Engineer: The target is a KilA-N domain-containing protein from Planktothrix.

Target sequence: MTSTLVFHSANDSPIGQRRGDGYFNATALCKAAGKKWSHYFENETTKEYLAALSENLGIEIIARNPLTGNPAMALIQVFQGGNKANLSVSGTWVHPQVAVHLAMWLSPEFAVQVTQWVVQWMSGTAQPQSSEPAQIKAWTPPELYPQMTQAEFEAIPIDEQWIYLETPQERKQRQRQELREIGYWTSRKYG

Starting minibinder: LSAEFYLAIQLILMGQPEKGEKIVEEMLKKMSKEERREVREKVREYAKVAPELFDKLLKKLEEAQ

A model of the two together, with the target as the first chain:
């Protein structure tokens, strides 16, 4: 399940970013700039960029209506209609590097802004925005903690809440990264 | 503008200006006069928004004409 959204603002338009994997709502970015996602996606330079990024990261270019537990297996994820109560946002969601490239196509102003949001997300300093209208205040427990109540979640310190919002795949990715860091230190000892 | 150019700009934006500027400088060796003008004008747009990141590269591009 996708984790908590962080909301940014550009031209008085909200732009969602998934906290767990950093994916941006590309539909919202294009709307804020008065442009169309399809025009970006149709460009030959975009296709070249996406192919190069896909090869570099080992991630497919596009997936439509990915299943629950939504791994970051595609650079572009298209959702048509909300099949999950708290995965409410239809539209096109893109990998953070695709979001920066899209923003560069939109304008230099958006490129700088989106890059700052990506850097903040990578550093863990992005502040979640709770200004999105409540999704009818329906509580849905985190995937890894299906018995957790809203009260229990809200009692967790804000800087620790992200741990409980991880999907199983996000947790695996974080744990794998931690192991790579241990291996990096070990390899430096001999190399 | 090519995918390589956007990679270079992306590197500059994300805090690796030496890598990004080197990519642009190598690209200039392969570019036509018109392509160099397009690159220079695009970098000028970025320098208007974020001069601290792009003014150095812009000066190099203007000198290289």

Analyst: Every structure and binding outcome here is a prediction, with no experimental measurement behind it.

Engineer: The first design is A3M+L13F, in the binder's first helix. Ala3 grazes target Glu48 and Tyr49, while Leu13 rests on target Ala111, Val112 and Thr115. How would its affinity compare with the start?

Analyst: Predicted affinity is lower, so the start remains the parent sequence, the best so far and the base for the next design. No reliable bound arrangement emerges. Either larger side chain might crowd the interface.

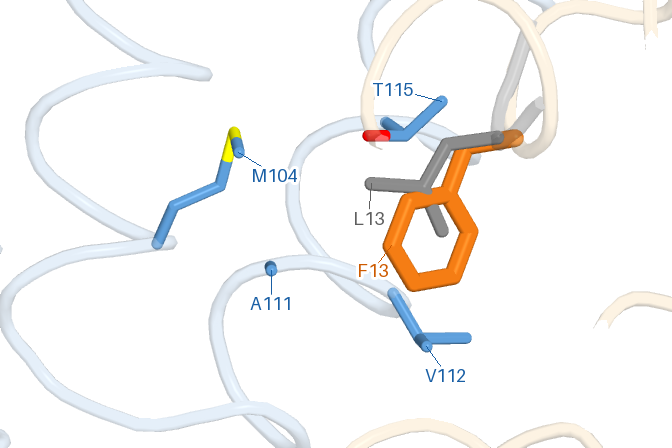
L13F overlaid on the parent pose, with the old side chain gray, the new one orange, and target Met104, Ala111, Val112 and Thr115 blue. Here and below, any dashes link polar atoms that lie close in one sampled model; some don't hold up in repeat predictions, and the text doesn't count them.

Engineer: In the binder's third helix, Glu45 skims target Pro108, and Val49 sits against target Pro108, Glu109 and Val112. How would E45F+V49N change engagement?

Analyst: It weakens predicted engagement, and the binder's placement becomes uncertain. Polar asparagine may suit the proline and valine surface poorly, though E45F could also contribute.

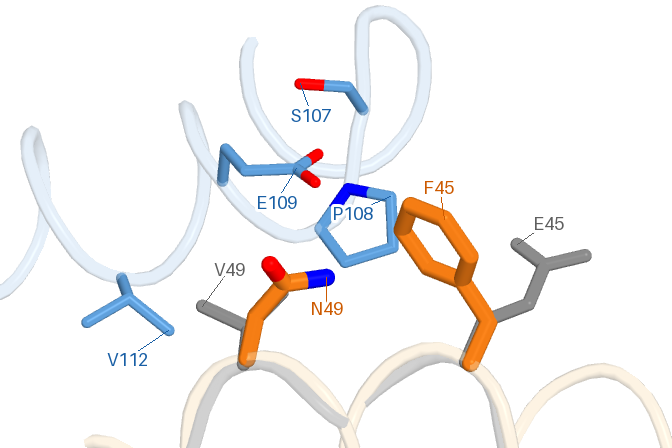
E45F+V49N overlaid on the parent pose, beside target Pro108, Glu109 and Val112.

Engineer: I'm considering L7F. Binder Leu7, in the first helix, has no consistent target contact. Does this design bind better or worse?

Analyst: Neither; predicted binding is about the same, so Leu7 stays. Phe7 does reach target Tyr49, Ala52 and Leu53, and the contacts don't explain why that brings no gain.

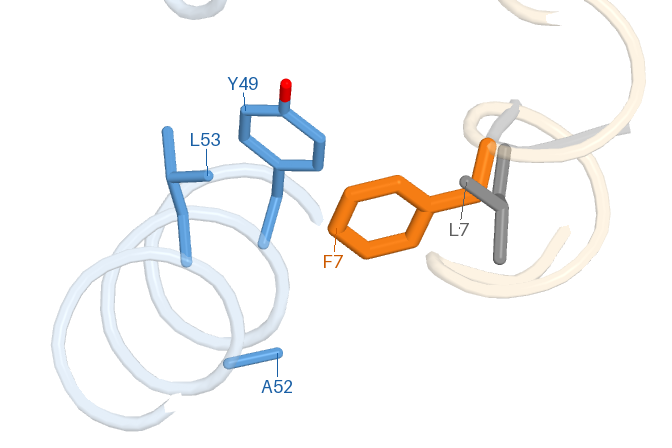
L7F beside target Tyr49, Ala52 and Leu53.

Engineer: Binder Tyr6 lies against target Met104, and binder Tyr46, in the third helix, against target Pro108 and Ala111. Is Y6H+Y46V likely to make the binder stickier?

Analyst: No, it is predicted to be less sticky, with no dependable pose. Shrinking both tyrosines probably costs nonpolar packing, but their effects can't be separated.

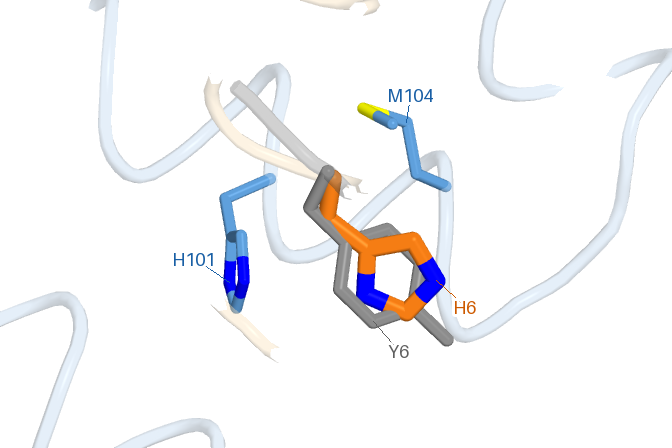
Y6H beside target His101 and Met104.

Engineer: Y6K+E45D replaces that same binder Tyr6 on target Met104, along with binder Glu45 at the edge of target Pro108. How does it compare with the parent sequence?

Analyst: It falls short in predicted affinity, and its contacts are unresolved. Charged, flexible lysine may cover methionine less well than an aromatic ring does. Aspartate also tends to be less favorable in a helix than glutamate.

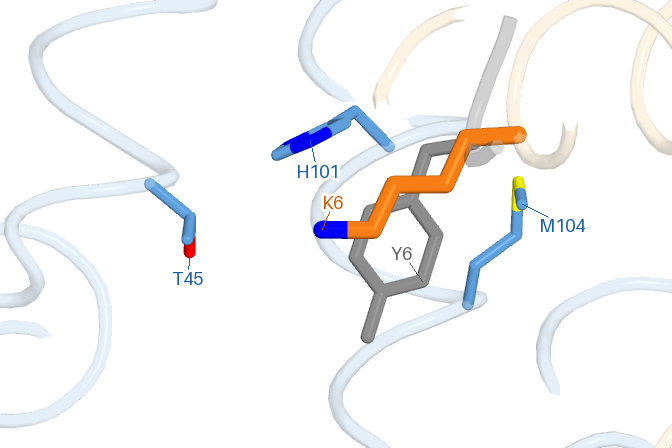
Y6K beside target Thr45, His101 and Met104.

Engineer: Imagine a design differing only by M14N+Y46M. Binder Met14, in the first helix, touches target Thr115, and binder Tyr46 covers target Pro108 and Ala111. How would affinity compare?

Analyst: Computed affinity is lower, with no clear docking position. Introducing a polar group at one packing site and removing a ring from another could each be costly.

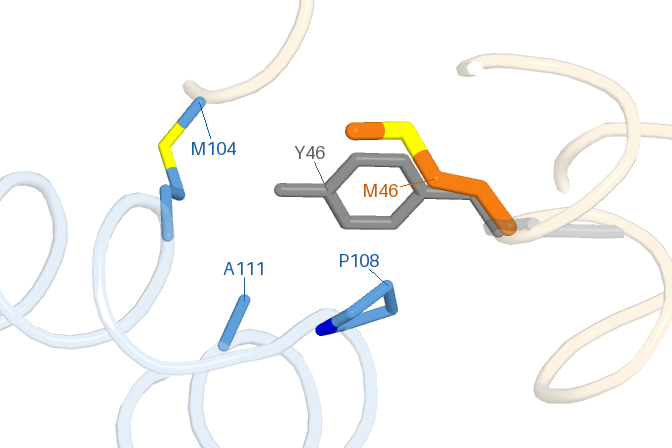
Y46M overlaid on the parent pose, near target Met104, Pro108 and Ala111.

Engineer: Binder Gln10, in the first helix, hydrogen-bonds to target Tyr49 and the backbone of target Gln97, and leans on target Val100. Binder Leu13 meets target Ala111, Val112 and Thr115. What would Q10I+L13Y do to engagement?

Analyst: Modelled engagement weakens, leaving no trustworthy pose. Isoleucine's side chain cannot make those hydrogen bonds, and tyrosine may be too bulky for leucine's place.

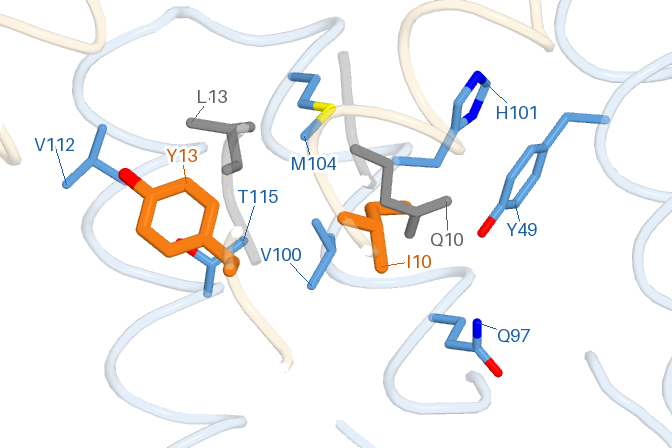
Q10I+L13Y among target Tyr49, Gln97, Val100, Val112 and Thr115.

Engineer: I'm weighing Q10H+Y46L, which replaces the glutamine bonded to target Tyr49 and Gln97 and the tyrosine over target Pro108 and Ala111. Better or worse?

Analyst: Worse; predicted binding drops, and the new contacts can't be assigned. Histidine can hydrogen-bond, but perhaps not with glutamine's geometry, while leucine lacks a flat face to lay against proline.

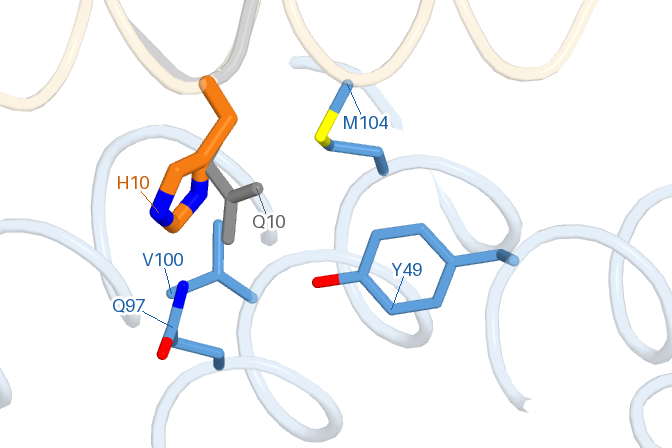
Q10H overlaid on the parent pose, near target Tyr49, Gln97 and Val100.

Engineer: Q10L+Y46L replaces the same two binder residues, with the same original partners. Is that likely to be stickier?

Analyst: No, it is expected to be less sticky, again without a settled pose. Leu10 gives up side-chain hydrogen bonding, but both designs share Y46L, so position 10 can't be singled out.

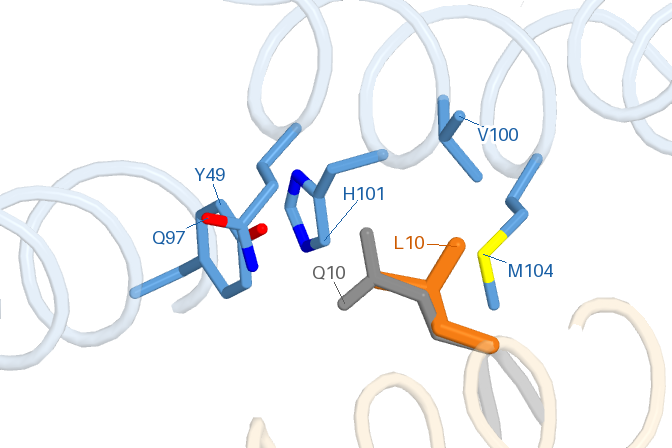
Q10L overlaid on the parent pose, near target Tyr49, Gln97, Val100 and His101.

Engineer: How does Y46L+D55G compare? Binder Tyr46 contacts target Pro108 and Ala111, while Asp55, in the binder's fourth helix, has no lasting target partner.

Analyst: It trails the parent sequence in the predictions, and its placement is unclear. A third loss involving Y46L suggests that the ring matters, although glycine could also destabilize the fourth helix.

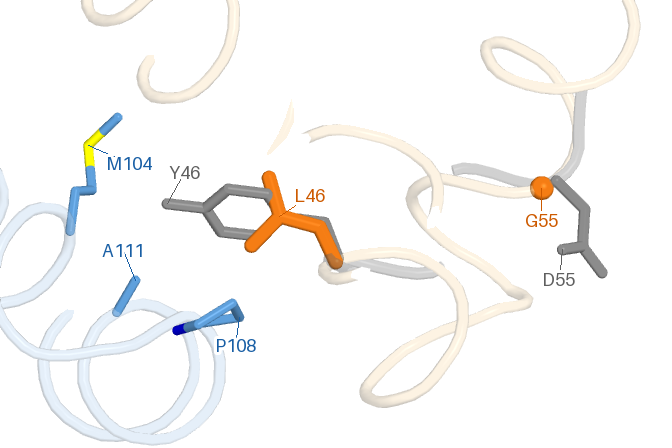
Y46L+D55G overlaid on the parent pose, with target Met104, Pro108 and Ala111.

Engineer: Suppose the only difference is L13T+M14Y. Binder Leu13 and Met14 both touch target Thr115, and the leucine also meets target Ala111 and Val112. Where would affinity stand?

Analyst: Lower, by prediction, with no well-defined complex. Threonine is smaller, more polar and less helix-friendly than leucine, which may explain it. The tyrosine's own effect is unknown.

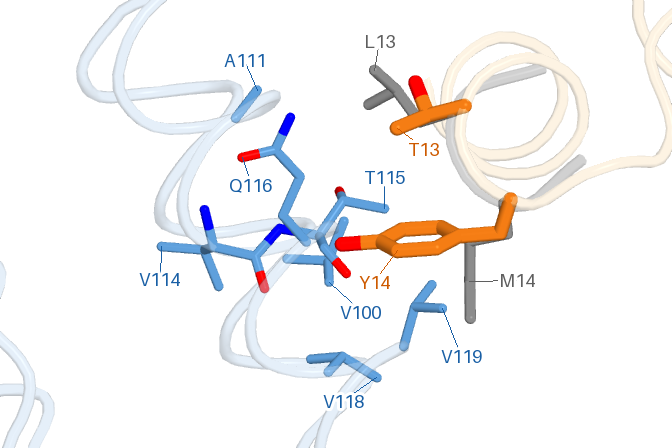
L13T+M14Y overlaid on the parent pose, near target Val100, Ala111, Thr115, Val118 and Val119.

Engineer: In the binder's first helix, Ile9 rests on target Met104 and Met14 on target Thr115. How would I9L+M14F change engagement?

Analyst: It strengthens predicted engagement, and this design becomes the parent sequence. Leu9 keeps the contact with target Met104, while Phe14 spans target Val100, Thr115, Val118 and Val119. Binder Ala3 now settles against target Glu48 and Tyr49, and binder Leu13 loses target Ala111. A ring covering the valine-rich patch is a plausible cause, though neither substitution is tested alone.

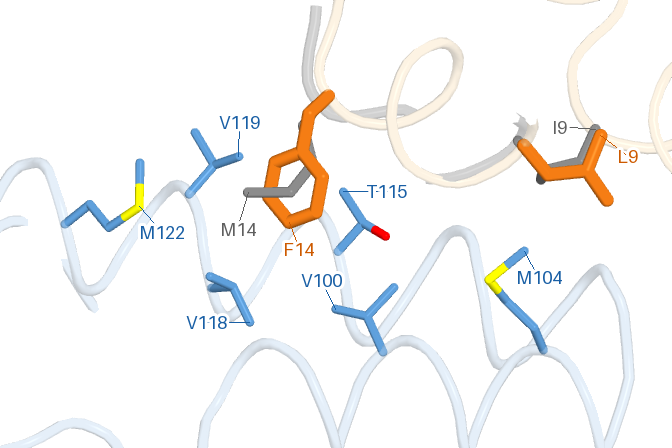
I9L+M14F beside target Val100, Met104, Thr115, Val118 and Val119.

Engineer: I'm deciding whether to order L9N+L13Q. Both binder leucines now touch target Met104, and Leu13 also contacts target Val112 and Thr115. Does it bind better or worse?

Analyst: Far worse; predicted binding drops sharply, and no pose is convincing. Two polar amides would probably shed water against this largely nonpolar surface without gaining good hydrogen bonds.

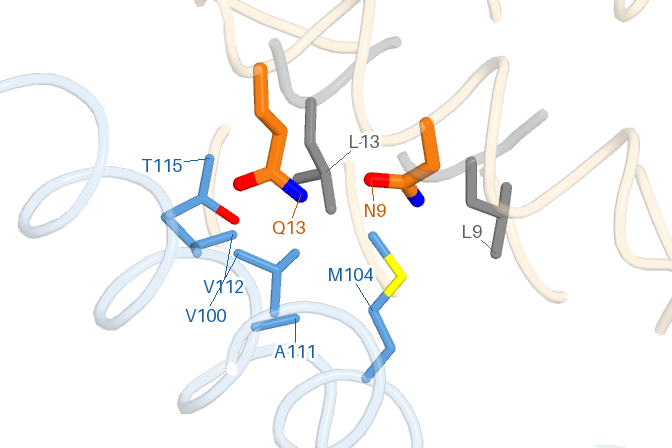
L9N+L13Q beside target Met104, Val112 and Thr115.

Engineer: Binder Leu7 still has no consistent target contact. Is L7F likely to make the current parent sequence stickier?

Analyst: Yes, it is predicted to be much stickier, and L7F is carried forward. Phe7 lies against target Tyr49, Ala52 and Leu53. Binder Tyr6 also gains target Tyr49, although binder Gln10 loses its bond to the backbone of target Gln97. The ring has the same partners in the earlier L7F design, where it makes little difference, so the benefit depends on I9L+M14F. Perhaps that pair seats the helix so the added packing pays off.

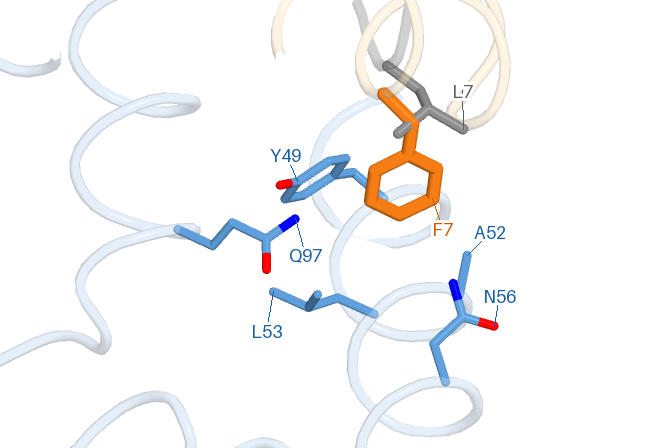
L7F among target Tyr49, Ala52, Leu53, Asn56 and Gln97.

Engineer: How does P17I+Y46F compare? Pro17, in the binder's second helix, has no regular target contact, and binder Tyr46 now lies against target Met104, Pro108 and Ala111.

Analyst: It outperforms the parent sequence in predicted affinity, and both substitutions are kept. Phe46 has the same partners, Ile17 gains none, and binder Gln10 recovers its bond to the backbone of target Gln97. The nonpolar patch may prefer a ring without a hydroxyl, or replacing proline may adjust the binder's fold. The contacts don't settle which.

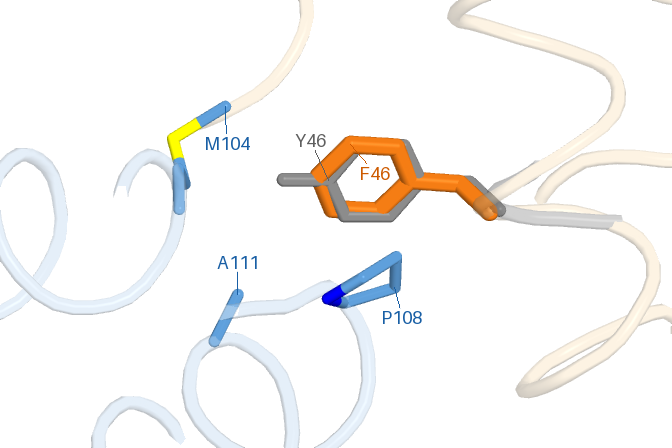
Y46F beside target Met104, Pro108 and Ala111.

Engineer: Picture L9P+L13K, replacing binder Leu9 on target Met104 and binder Leu13 on target Met104, Val112 and Thr115. How would affinity compare?

Analyst: Computed affinity is far lower, with no credible bound arrangement, so both leucines stay. Proline probably disrupts the first helix, and lysine would bring a charge onto a mostly hydrophobic surface.

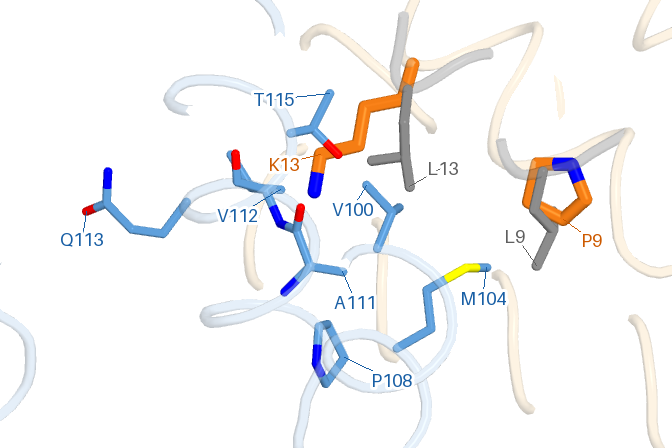
L9P+L13K overlaid on the parent pose, near target Met104, Val112 and Thr115.

Engineer: Binder Phe7 contacts target Tyr49, Ala52 and Leu53. How would F7Q change engagement?

Analyst: It greatly weakens predicted engagement, so Phe7 stays. Gln7 touches only target Tyr49. Binder Tyr6 loses that tyrosine, and binder Gln10 loses a hydrogen bond to target Gln97, though binder Leu13 regains target Ala111. This single substitution isolates position 7, where the ring appears both to cover a hydrophobic patch and to support neighboring contacts.

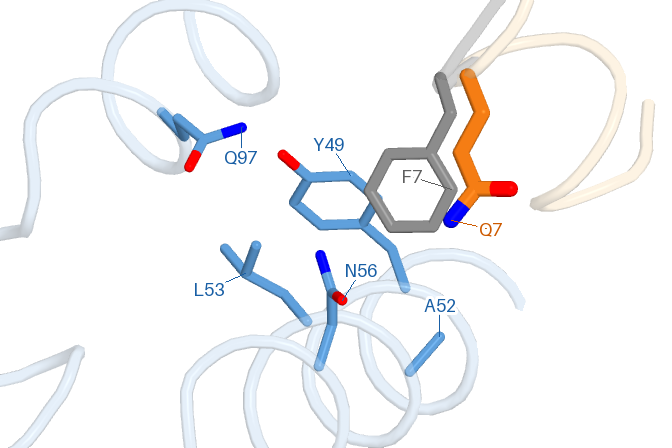
F7Q beside target Tyr49, Ala52, Leu53 and Gln97.

Engineer: Which design is best overall?

Analyst: The one carrying L7F+I9L+M14F+P17I+Y46F. It is predicted to bind far better than the start, with a confidently modelled interface.

Final sequence: LSAEFYFALQLILFGQIEKGEKIVEEMLKKMSKEERREVREKVREFAKVAPELFDKLLKKLEEAQ

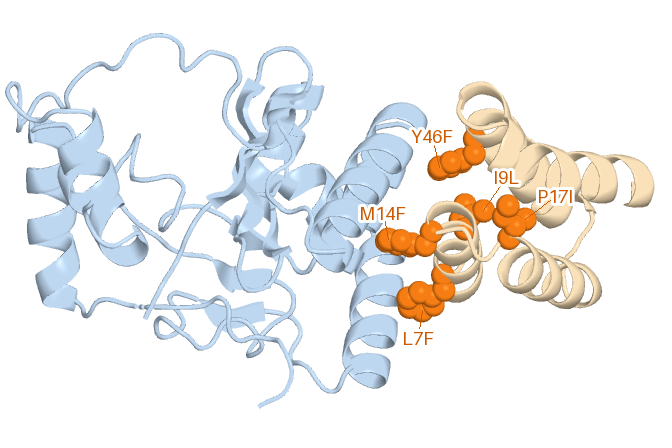
The final complex, with the target pale blue, the binder pale orange and the side chains that differ from the start as orange spheres.

Engineer: What does this target want from a binder?

Analyst: The predictions favor a mostly hydrophobic first helix with a phenylalanine at each of two patches. Binder Phe14 covers target Val100, Thr115, Val118 and Val119. Binder Phe7 covers target Tyr49, Ala52 and Leu53, but helps only with I9L+M14F in place. Binder Tyr6, Leu9 and Leu13 gather around target Met104, and the binder's small Ala3 fits against target Glu48 and Tyr49. Amid this packing, binder Gln10 supplies an amide that hydrogen-bonds to target Tyr49 and Gln97.

On the binder's third helix, the favored arrangement is an aromatic ring at 46 and a compact nonpolar side chain at 49, both meeting target Pro108.

The clearest thing to avoid is trading binder Phe7 for a polar residue such as glutamine. The predictions also disfavor designs with polar or charged replacements at binder positions 6, 9, 13, 14 or 49, aromatic bulk at 13, proline at 9, no ring at 46, or loss of Gln10. Those warnings come from paired substitutions, so each is less certain on its own.